# Shaping a small binder against a flavin reductase

An arginine sits on a loop of our target, a flavin reductase from Actinomycetes, offering both a positive charge and a long flank to pack against. The starting binder, 73 residues long, met this site with two helices and an extended loop. Nothing here was measured: every structure and every outcome was computed.

Target sequence: MMMSVVDVTTVRTYDVDPQDFRRAFRRHAAGVAVVTFMTAEGPRGFTATSVTSVSLQPPLVSFAVSATSSTFAAMSDADSCVIHLLGHEQDVVARRFAQRGVDRFAPPIAWSTLPSGEPLLAGATAWLRCAVRQRIPVGDHTLVIAEALEVHEDGAAPGLVYHDGLYHPVGRVDD

Starting binder: SSSEEREALEIRILAAKVRAVQALQAAEQDGTGTPEEIRRLKALIRELNAILDKYFPGEDGNLPIYDRPNYLQ

Structure prediction before any mutation:
């Protein structure tokens, strides 16, 4: 009597408690960026903490767009965008582009349109003009892979960090 | 309270939007959705966005997951 049939219980992909998942990520520090793109109805943009360099050759970056974001549909149609790596004094910009129900491009936000058509925000530590190469639906997000077509870097100002619900300048461990 | 009722309504709208987005992605990816179904899902998503924009200003879903409404409650 060595045989018993053990029913294989399917492990649910959602077994992790969402609150535990959320709490874990309060521990993670993330650089702050703003992604902008132009639509037929005007400029759009959103604050992202998911921007990551992926490849040097070709020069690829990635970021995720949430299905809960007001810009999700508009981003699905964009062929190009600008990724702004925010400087430590740009928390006001970061807050504006994370806010639903407002004109994100209204003053005091300073911006212009690149010759290629994308909105460019003033003051970023660095920015990348990108072509959208791939969109990958992943759970309740879409992962965007974009190729940098232009890279601009202006000075050595510290970046902006989001940690535990607050914006921080980049600090040195010695400080 | 009316604040709690408002938050609950926002959460339900966000959950509905996520479901509609996922249904749209499946319909487009699998090729199983009719053009009419795809159009209806896109229209629904636009309507839910308009409601959120007008009545539920606040964080817009691309900051870390711990700052968003927990639409899975």
């Amino acid at each position: 009597m060595m045989m018993s049939v053990v029913d294989v219980t399917t492990v649910r992909t959602y077994d992790v408690d969402p609150q535990d998942f959320r709490r874990a990520f309060r521990r993670h520090a993330a650089g702050v960026a703003v992604v902008t793109f132009m639509t037929a109805e005007g400029p759009r943009g959103f604050t992202a903490t998911s921007v990551t360099s992926v490849s040097l050759q070709p020069p690829l970056v990635s970021f995720a767009v949430s299905a809960t974001s007001s810009t999700f549909a508009a981003m699905s149609d964009a062929d190009s965008c600008v990724i702004h790596l925010l400087g430590h004094e740009q928390d006001v910009v970061a807050r504006r582009f994370a806010q639903r129900g407002v004109d994100r491009f209204a003053p005091p936000i300073a911006w212009s349109t690149l010759p290629s058509g994308e909105p460019l925000l003033a003051g970023a530590t660095a920015w990348l003009r990108c072509a959208v190469r791939q969109r990958i639906p992943v759970g309740d997000h879409t992962l965007v892979i974009a190729e940098a077509l232009e890279v601009h870097e202006d000075g050595a100002a510290p970046g902006l960090v989001y940690h535990d619900g607050l914006y921080h300048p980049v600090g040195r461990v010695d400080d | 309270s009316s604040s709690e009722e408002r938050e609950a309504l926002e959460i339900r709208i966000l959950a509905a939007k996520v479901r509609a987005v996922q249904a749209l992605q499946a319909a487009e990816q699998d090729g199983t959705g009719t053009p009419e179904e795809i159009r209806r899902l896109k229209a629904l998503i636009r309507e839910l966005n308009a409601i959120l924009d007008k009545y539920f200003p606040g964080e817009d879903g691309n900051l870390p997951i711990y700052d968003r409404p927990n639409y899975l409650q």

Every replacement was made in the binder, on the best design so far, which I call the current lead.

## 1. N49D

Asn49, on the binder's second helix, only grazed target Ser70. When we put in N49D, predicted affinity rose sharply, and this mutant became the current lead. Asp49 formed a salt bridge with target Arg100, as did binder Asp53, while binder Glu10 lost its own. The new charge probably drew the arginine toward the second helix.

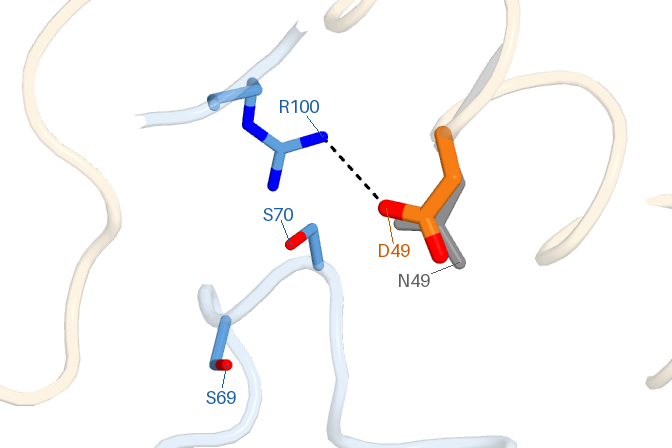
N49D beside target Ser69, Ser70 and Arg100, with the old side chain gray, the new one orange and target residues blue. Each close-up shows one of several predicted models, with close polar atoms joined by dashes; the text counts only contacts that most of the models share.

## 2. K17H

Lys17, on the binder's first helix, hydrogen-bonded to the backbone of target Ala67 and Ser69, close to the like charge of Arg100. As I see it, K17H was a large loss for predicted binding. No reliable pose emerged, so the contacts cannot tell us why.

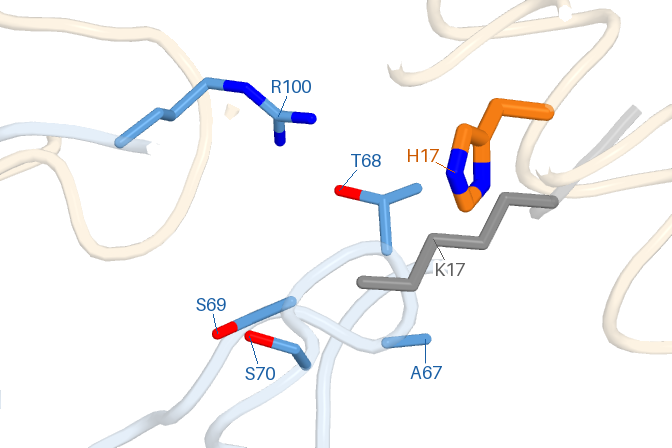
K17H with target Ala67 through Ser70 and Arg100.

## 3. P57E, G61P, D67L

In the binder's loop, Pro57 brushed target Arg100, Gly61 bonded through its backbone to target Ser66, and Asp67 engaged target Arg26 and Tyr162. We evaluated P57E, G61P and D67L together, and the computed call was strongly unfavorable. The pose was uncertain. Proline may have strained the loop, and leucine cannot form a salt bridge, but neither was tested alone.

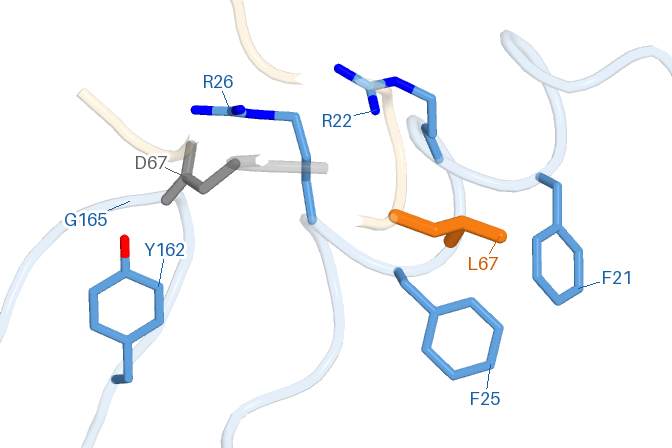
D67L, laid onto the earlier design's pose, near target Arg22, Arg26 and Tyr162.

## 4. Q22E, E59D, Y71H

Binder Gln22 bonded to the backbone of target Gly139, Glu59 grazed target Ala98, and Tyr71 touched target Thr68 and Asp140. Predicted affinity after Q22E, E59D and Y71H stood far below that of the current lead. Asp59 remained peripheral, and neither Glu22 nor His71 kept a steady contact. Either loss could matter; glutamate, for one, cannot normally donate a hydrogen bond.

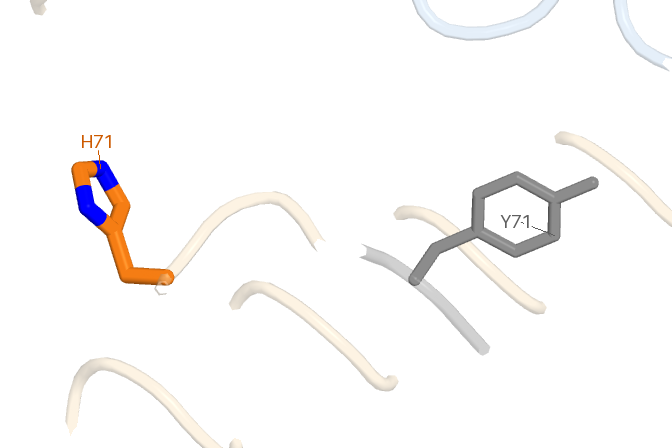
Y71H, with the old binder laid onto the new pose and no target residue close enough to draw.

## 5. Q25N

Gln25, on the binder's first helix, rested on target Pro137 and hydrogen-bonded to Thr142. We modeled Q25N, and it appeared to leave binding about the same, so the lead was kept. The shorter amide still met Pro137 but missed Thr142, suggesting that this bond was dispensable.

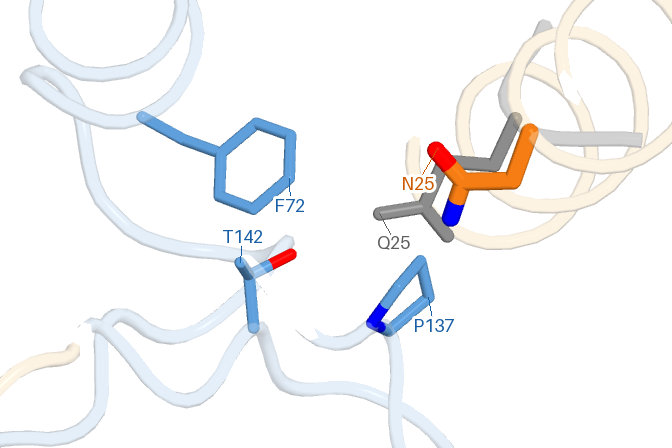
Q25N near target Phe72, Pro137 and Thr142.

## 6. V21F

Binder Val21, one turn earlier, nestled against target Ala67 and Phe72. With V21F, predicted affinity fell steeply. The ring kept both partners and reached target His141, while binder Gln25 lost its bond to Thr142. I suspect the extra bulk disturbed the helix's fit.

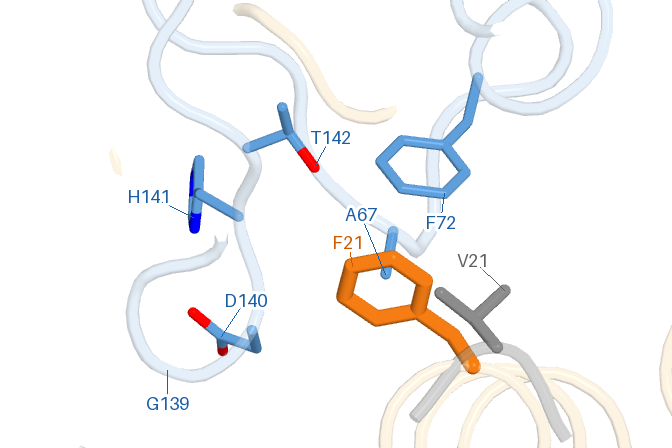
V21F among target Ala67, Phe72, His141 and Thr142.

## 7. D53R, D60S, N70E

Binder Asp53 and Asp60 both paired with target Arg100, Asp60 also held target Ser70 and Arg104, and binder Asn70 skimmed target Gln19 and Arg22. To my eye, D53R with D60S and N70E was a heavy loss for predicted binding. No dependable pose remained. Removing acids and adding a positive charge beside Arg100 is a plausible cause, though the replacements cannot be separated.

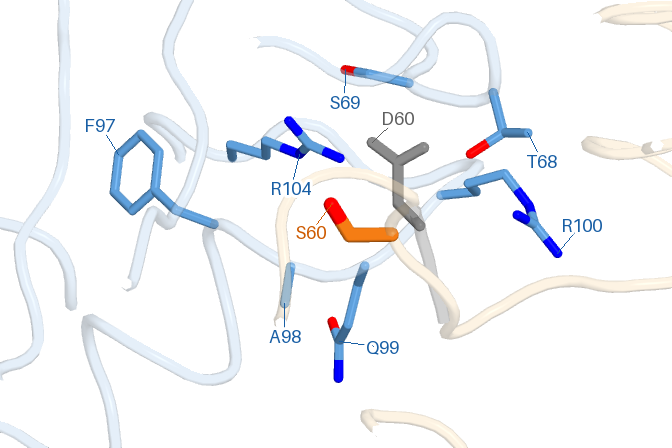
D60S near target Ser69, Ala98, Arg100 and Arg104.

## 8. D53S

Besides its salt bridge to target Arg100, binder Asp53 lay against target Gly101. D53S was evaluated alone, and the predicted call was unfavorable. Serine hardly reached either partner, and binder Asp49 lost its bridge too, as though the acids held the arginine cooperatively.

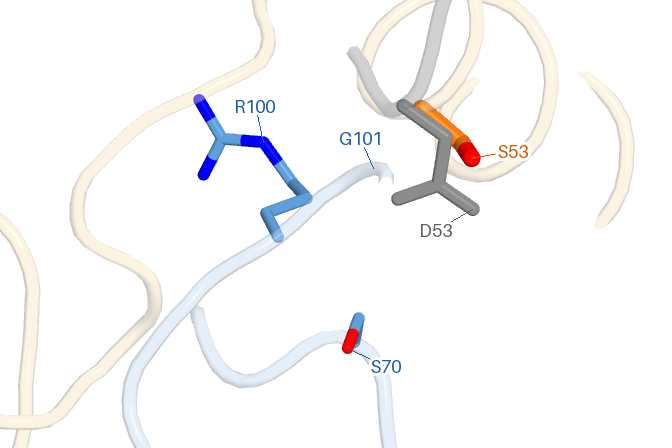
D53S with target Ser70, Arg100 and Gly101.

## 9. D49Q

Binder Asp49 was another partner of target Arg100. Computed affinity after D49Q stood below that of the current lead. Glutamine settled on target Ser70, and binder Asp53 and Asp60 also lost their bridges to Arg100. With asparagine and glutamine both trailing aspartate, charge seems to be what counts here.

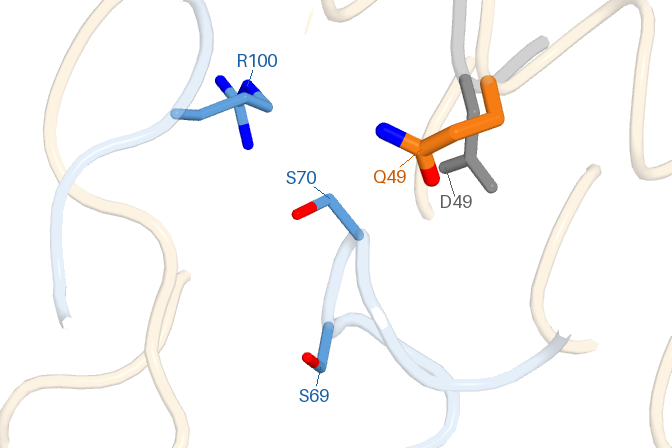
D49Q beside target Ser69, Ser70 and Arg100.

## 10. E59L, Y66S, R68Q

In the binder's loop, Glu59 grazed target Ala98, Tyr66 spread across target Arg22, Phe25, Arg26 and Tyr162, and Arg68 bonded to target Arg22 and His141. We modeled E59L, Y66S and R68Q, and they appeared to enhance binding; all were carried forward in a new lead.

Leu59 stayed marginal. Ser66 kept the backbone bond to target Arg22, binder Ile65 now reached target Phe25, and Gln68 added a bond to target Ser66. Shedding a positive charge near the target's arginines may have helped, but the credit belongs to the set.

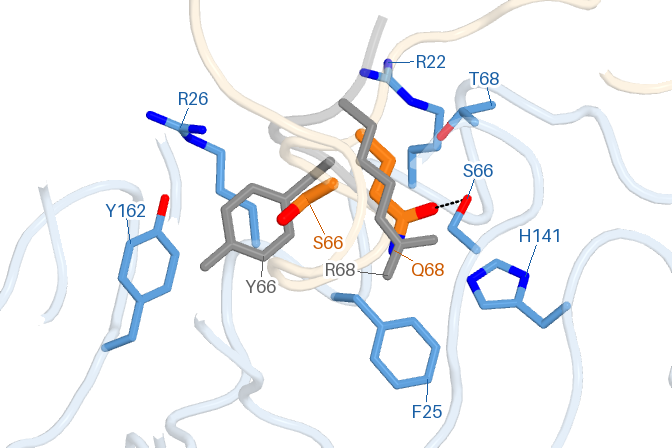
Y66S and R68Q with target Arg22, Phe25, Arg26, Ser66 and His141.

## 11. Q25D, L52G, F56H

Binder Gln25 met target Pro137 and Thr142, Leu52 lay along target Arg100, and Phe56 barely reached it. When we put in Q25D, L52G and F56H, predicted affinity dropped sharply. Asp25 kept only Pro137, His56 touched target Gly101, and Gly52 offered the arginine almost nothing. Glycine may also have loosened the second helix.

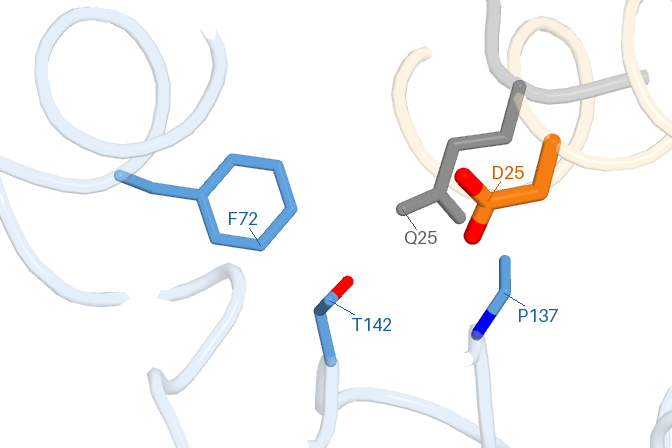
Q25D near target Phe72, Pro137 and Thr142.

## 12. L14E, V18Y, L63Y

Binder Leu14 rested on target Thr68, Val18 on target Ala67, and Leu63 against target Ala98 and Tyr162. I read L14E, V18Y and L63Y together as a major loss for predicted binding. Glu14 paired with target Arg100 and Tyr18 added target Asp140, but Tyr63 found no stable contact, and binder Ile65 slipped off target Phe21 and Arg22. Perhaps tyrosine was too large for the leucine's niche.

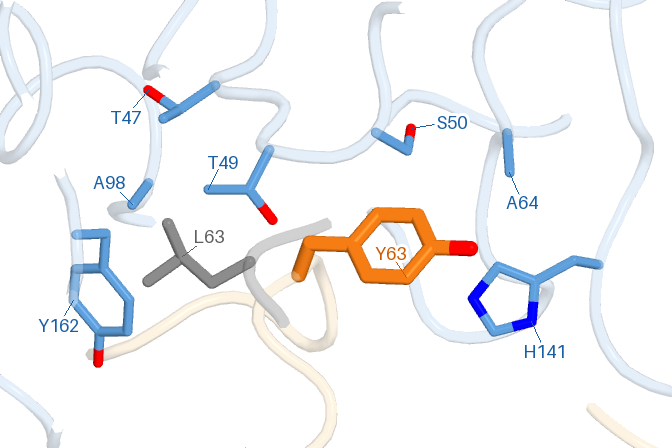
L63Y near target Thr49, Ala98, His141 and Tyr162.

## 13. L14I, L59N, L63V

Binder Leu14 touched target Thr68, Leu59 skimmed target Ala98, and Leu63 packed against Ala98 and Tyr162. L14I, L59N and L63V were evaluated jointly, and the computed call was strongly unfavorable. Ile14 and Asn59 preserved the old contacts, whereas Val63 scarcely reached its neighbors. That makes the shorter side chain at 63 my suspect, without isolating it.

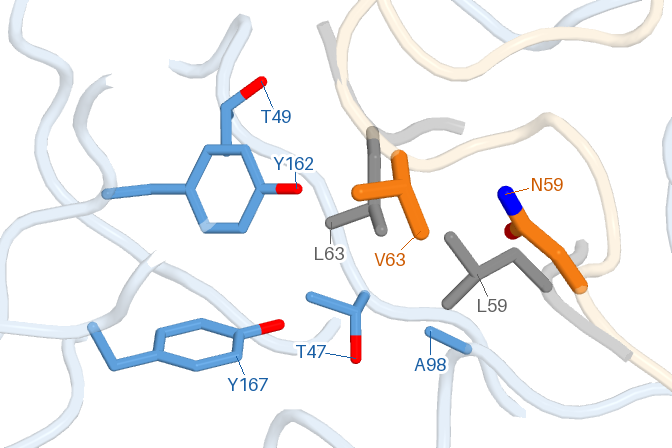
L63V and L59N with target Thr47, Thr49, Ala98 and Tyr162.

## 14. Q68Y

Binder Gln68 hydrogen-bonded to target Ser66 and His141 and, through its backbone, to Arg22. Predicted affinity after Q68Y stood below that of the current lead. Tyrosine kept the backbone bond but merely leaned on target Thr68 and His141. This spot apparently prefers hydrogen bonding to aromatic packing.

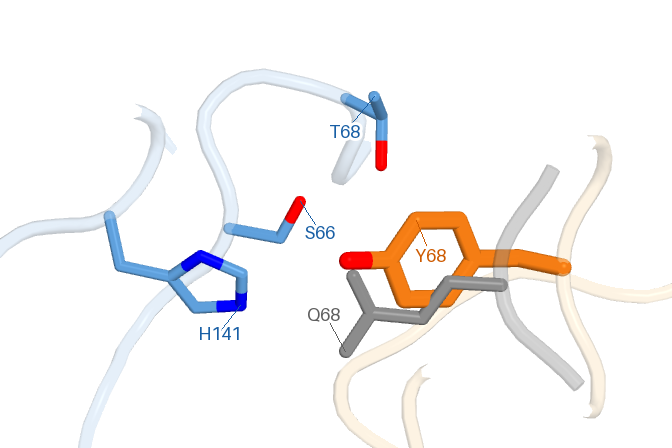
Q68Y beside target Ser66, Thr68 and His141.

## 15. D49N, D53N, N70L

Binder Asp49 and Asp53 bridged to target Arg100, and binder Asn70 lay on target Arg22. We modeled D49N, D53N and N70L, and they appeared to impair binding severely. Leu70 spread over target Pro18, Gln19 and Arg22, but both salt bridges vanished. The neutralized acids are the likely cause, in line with the single replacements at those positions.

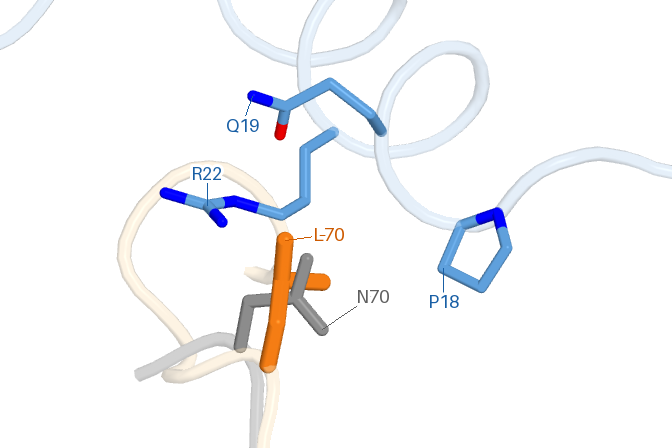
N70L with target Pro18, Gln19 and Arg22.

## 16. K17E, L59F, S66A

Binder Lys17 bonded to the backbone of target Ala67 and Ser69, Leu59 grazed target Ala98, and binder Ser66 met target Arg22 and Arg26. With K17E, L59F and S66A, predicted affinity fell a long way. Ala66 held its partners and Phe59 stayed peripheral, but Glu17 lost the backbone bonds, plausibly because it had no hydrogen to donate.

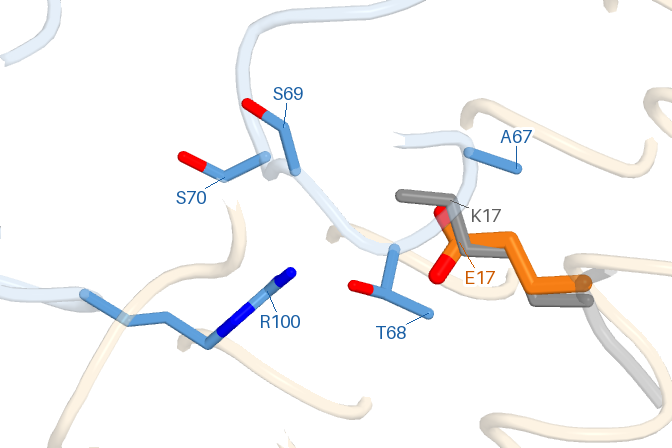
K17E with target Ala67 through Ser70 and Arg100.

## 17. K17H, Q25N, E28Q

Binder Lys17 held the target backbone near Arg100, Gln25 met target Pro137 and Thr142, and Glu28 had no steady partner. As I see it, K17H with Q25N and E28Q was a gain for predicted binding, and the mutant became the lead.

His17 bonded to the backbone of target Ala67 and packed on Thr68, easing the like-charge encounter with Arg100. Asn25 kept both partners and added target Phe72, while Gln28 brushed target Ser76. In an earlier lead, K17H alone had fared far worse and Q25N had been neutral, so context evidently mattered, in a way the contacts leave unexplained.

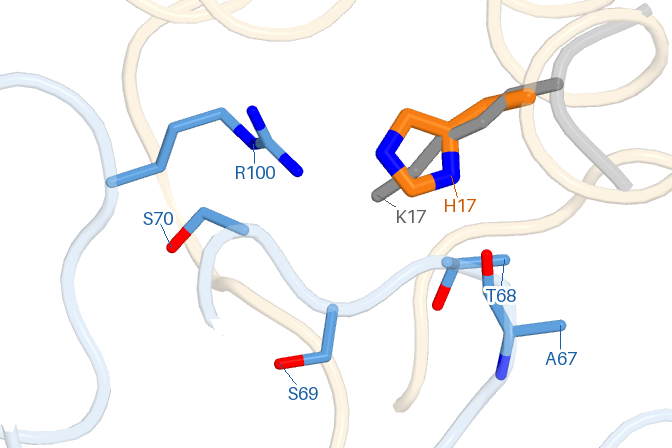
K17H with target Ala67 through Ser70 and Arg100.

## What this target wants

That last mutant was the best overall, predicted to bind far better than the start, with a confidently modeled interface. It carried K17H, Q25N, E28Q, N49D, E59L, Y66S and R68Q.

Final binder: SSSEEREALEIRILAAHVRAVQALNAAQQDGTGTPEEIRRLKALIRELDAILDKYFPGLDGNLPISDQPNYLQ

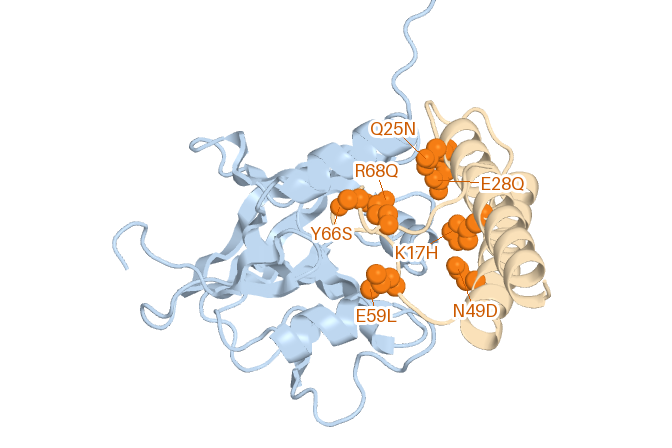
The final complex, with the target pale blue, the binder pale orange and side chains that differ from the start as orange spheres.

Above all, the predictions favor acids around target Arg100: binder Asp49 and Asp53, each supported by single replacements, accompanied by Asp60 and the packing of Leu52. On the binder's first helix, they favor a compact hydrophobic residue at 21, amides at 22 and 25, and a hydrogen-bond donor at 17, where histidine suited only one of the settings tried.

In the binder's loop, they favor a hydrogen-bonding side chain such as glutamine at 68. Less certainly, since the replacements came in groups, they favor leucine at 63, aspartate at 67 facing target Arg26, and tyrosine at 71 facing target Asp140, while a small residue sufficed at 66. They argue against neutralizing the acids or placing aromatic rings at 21, 68 and probably 63, even where a ring adds contacts.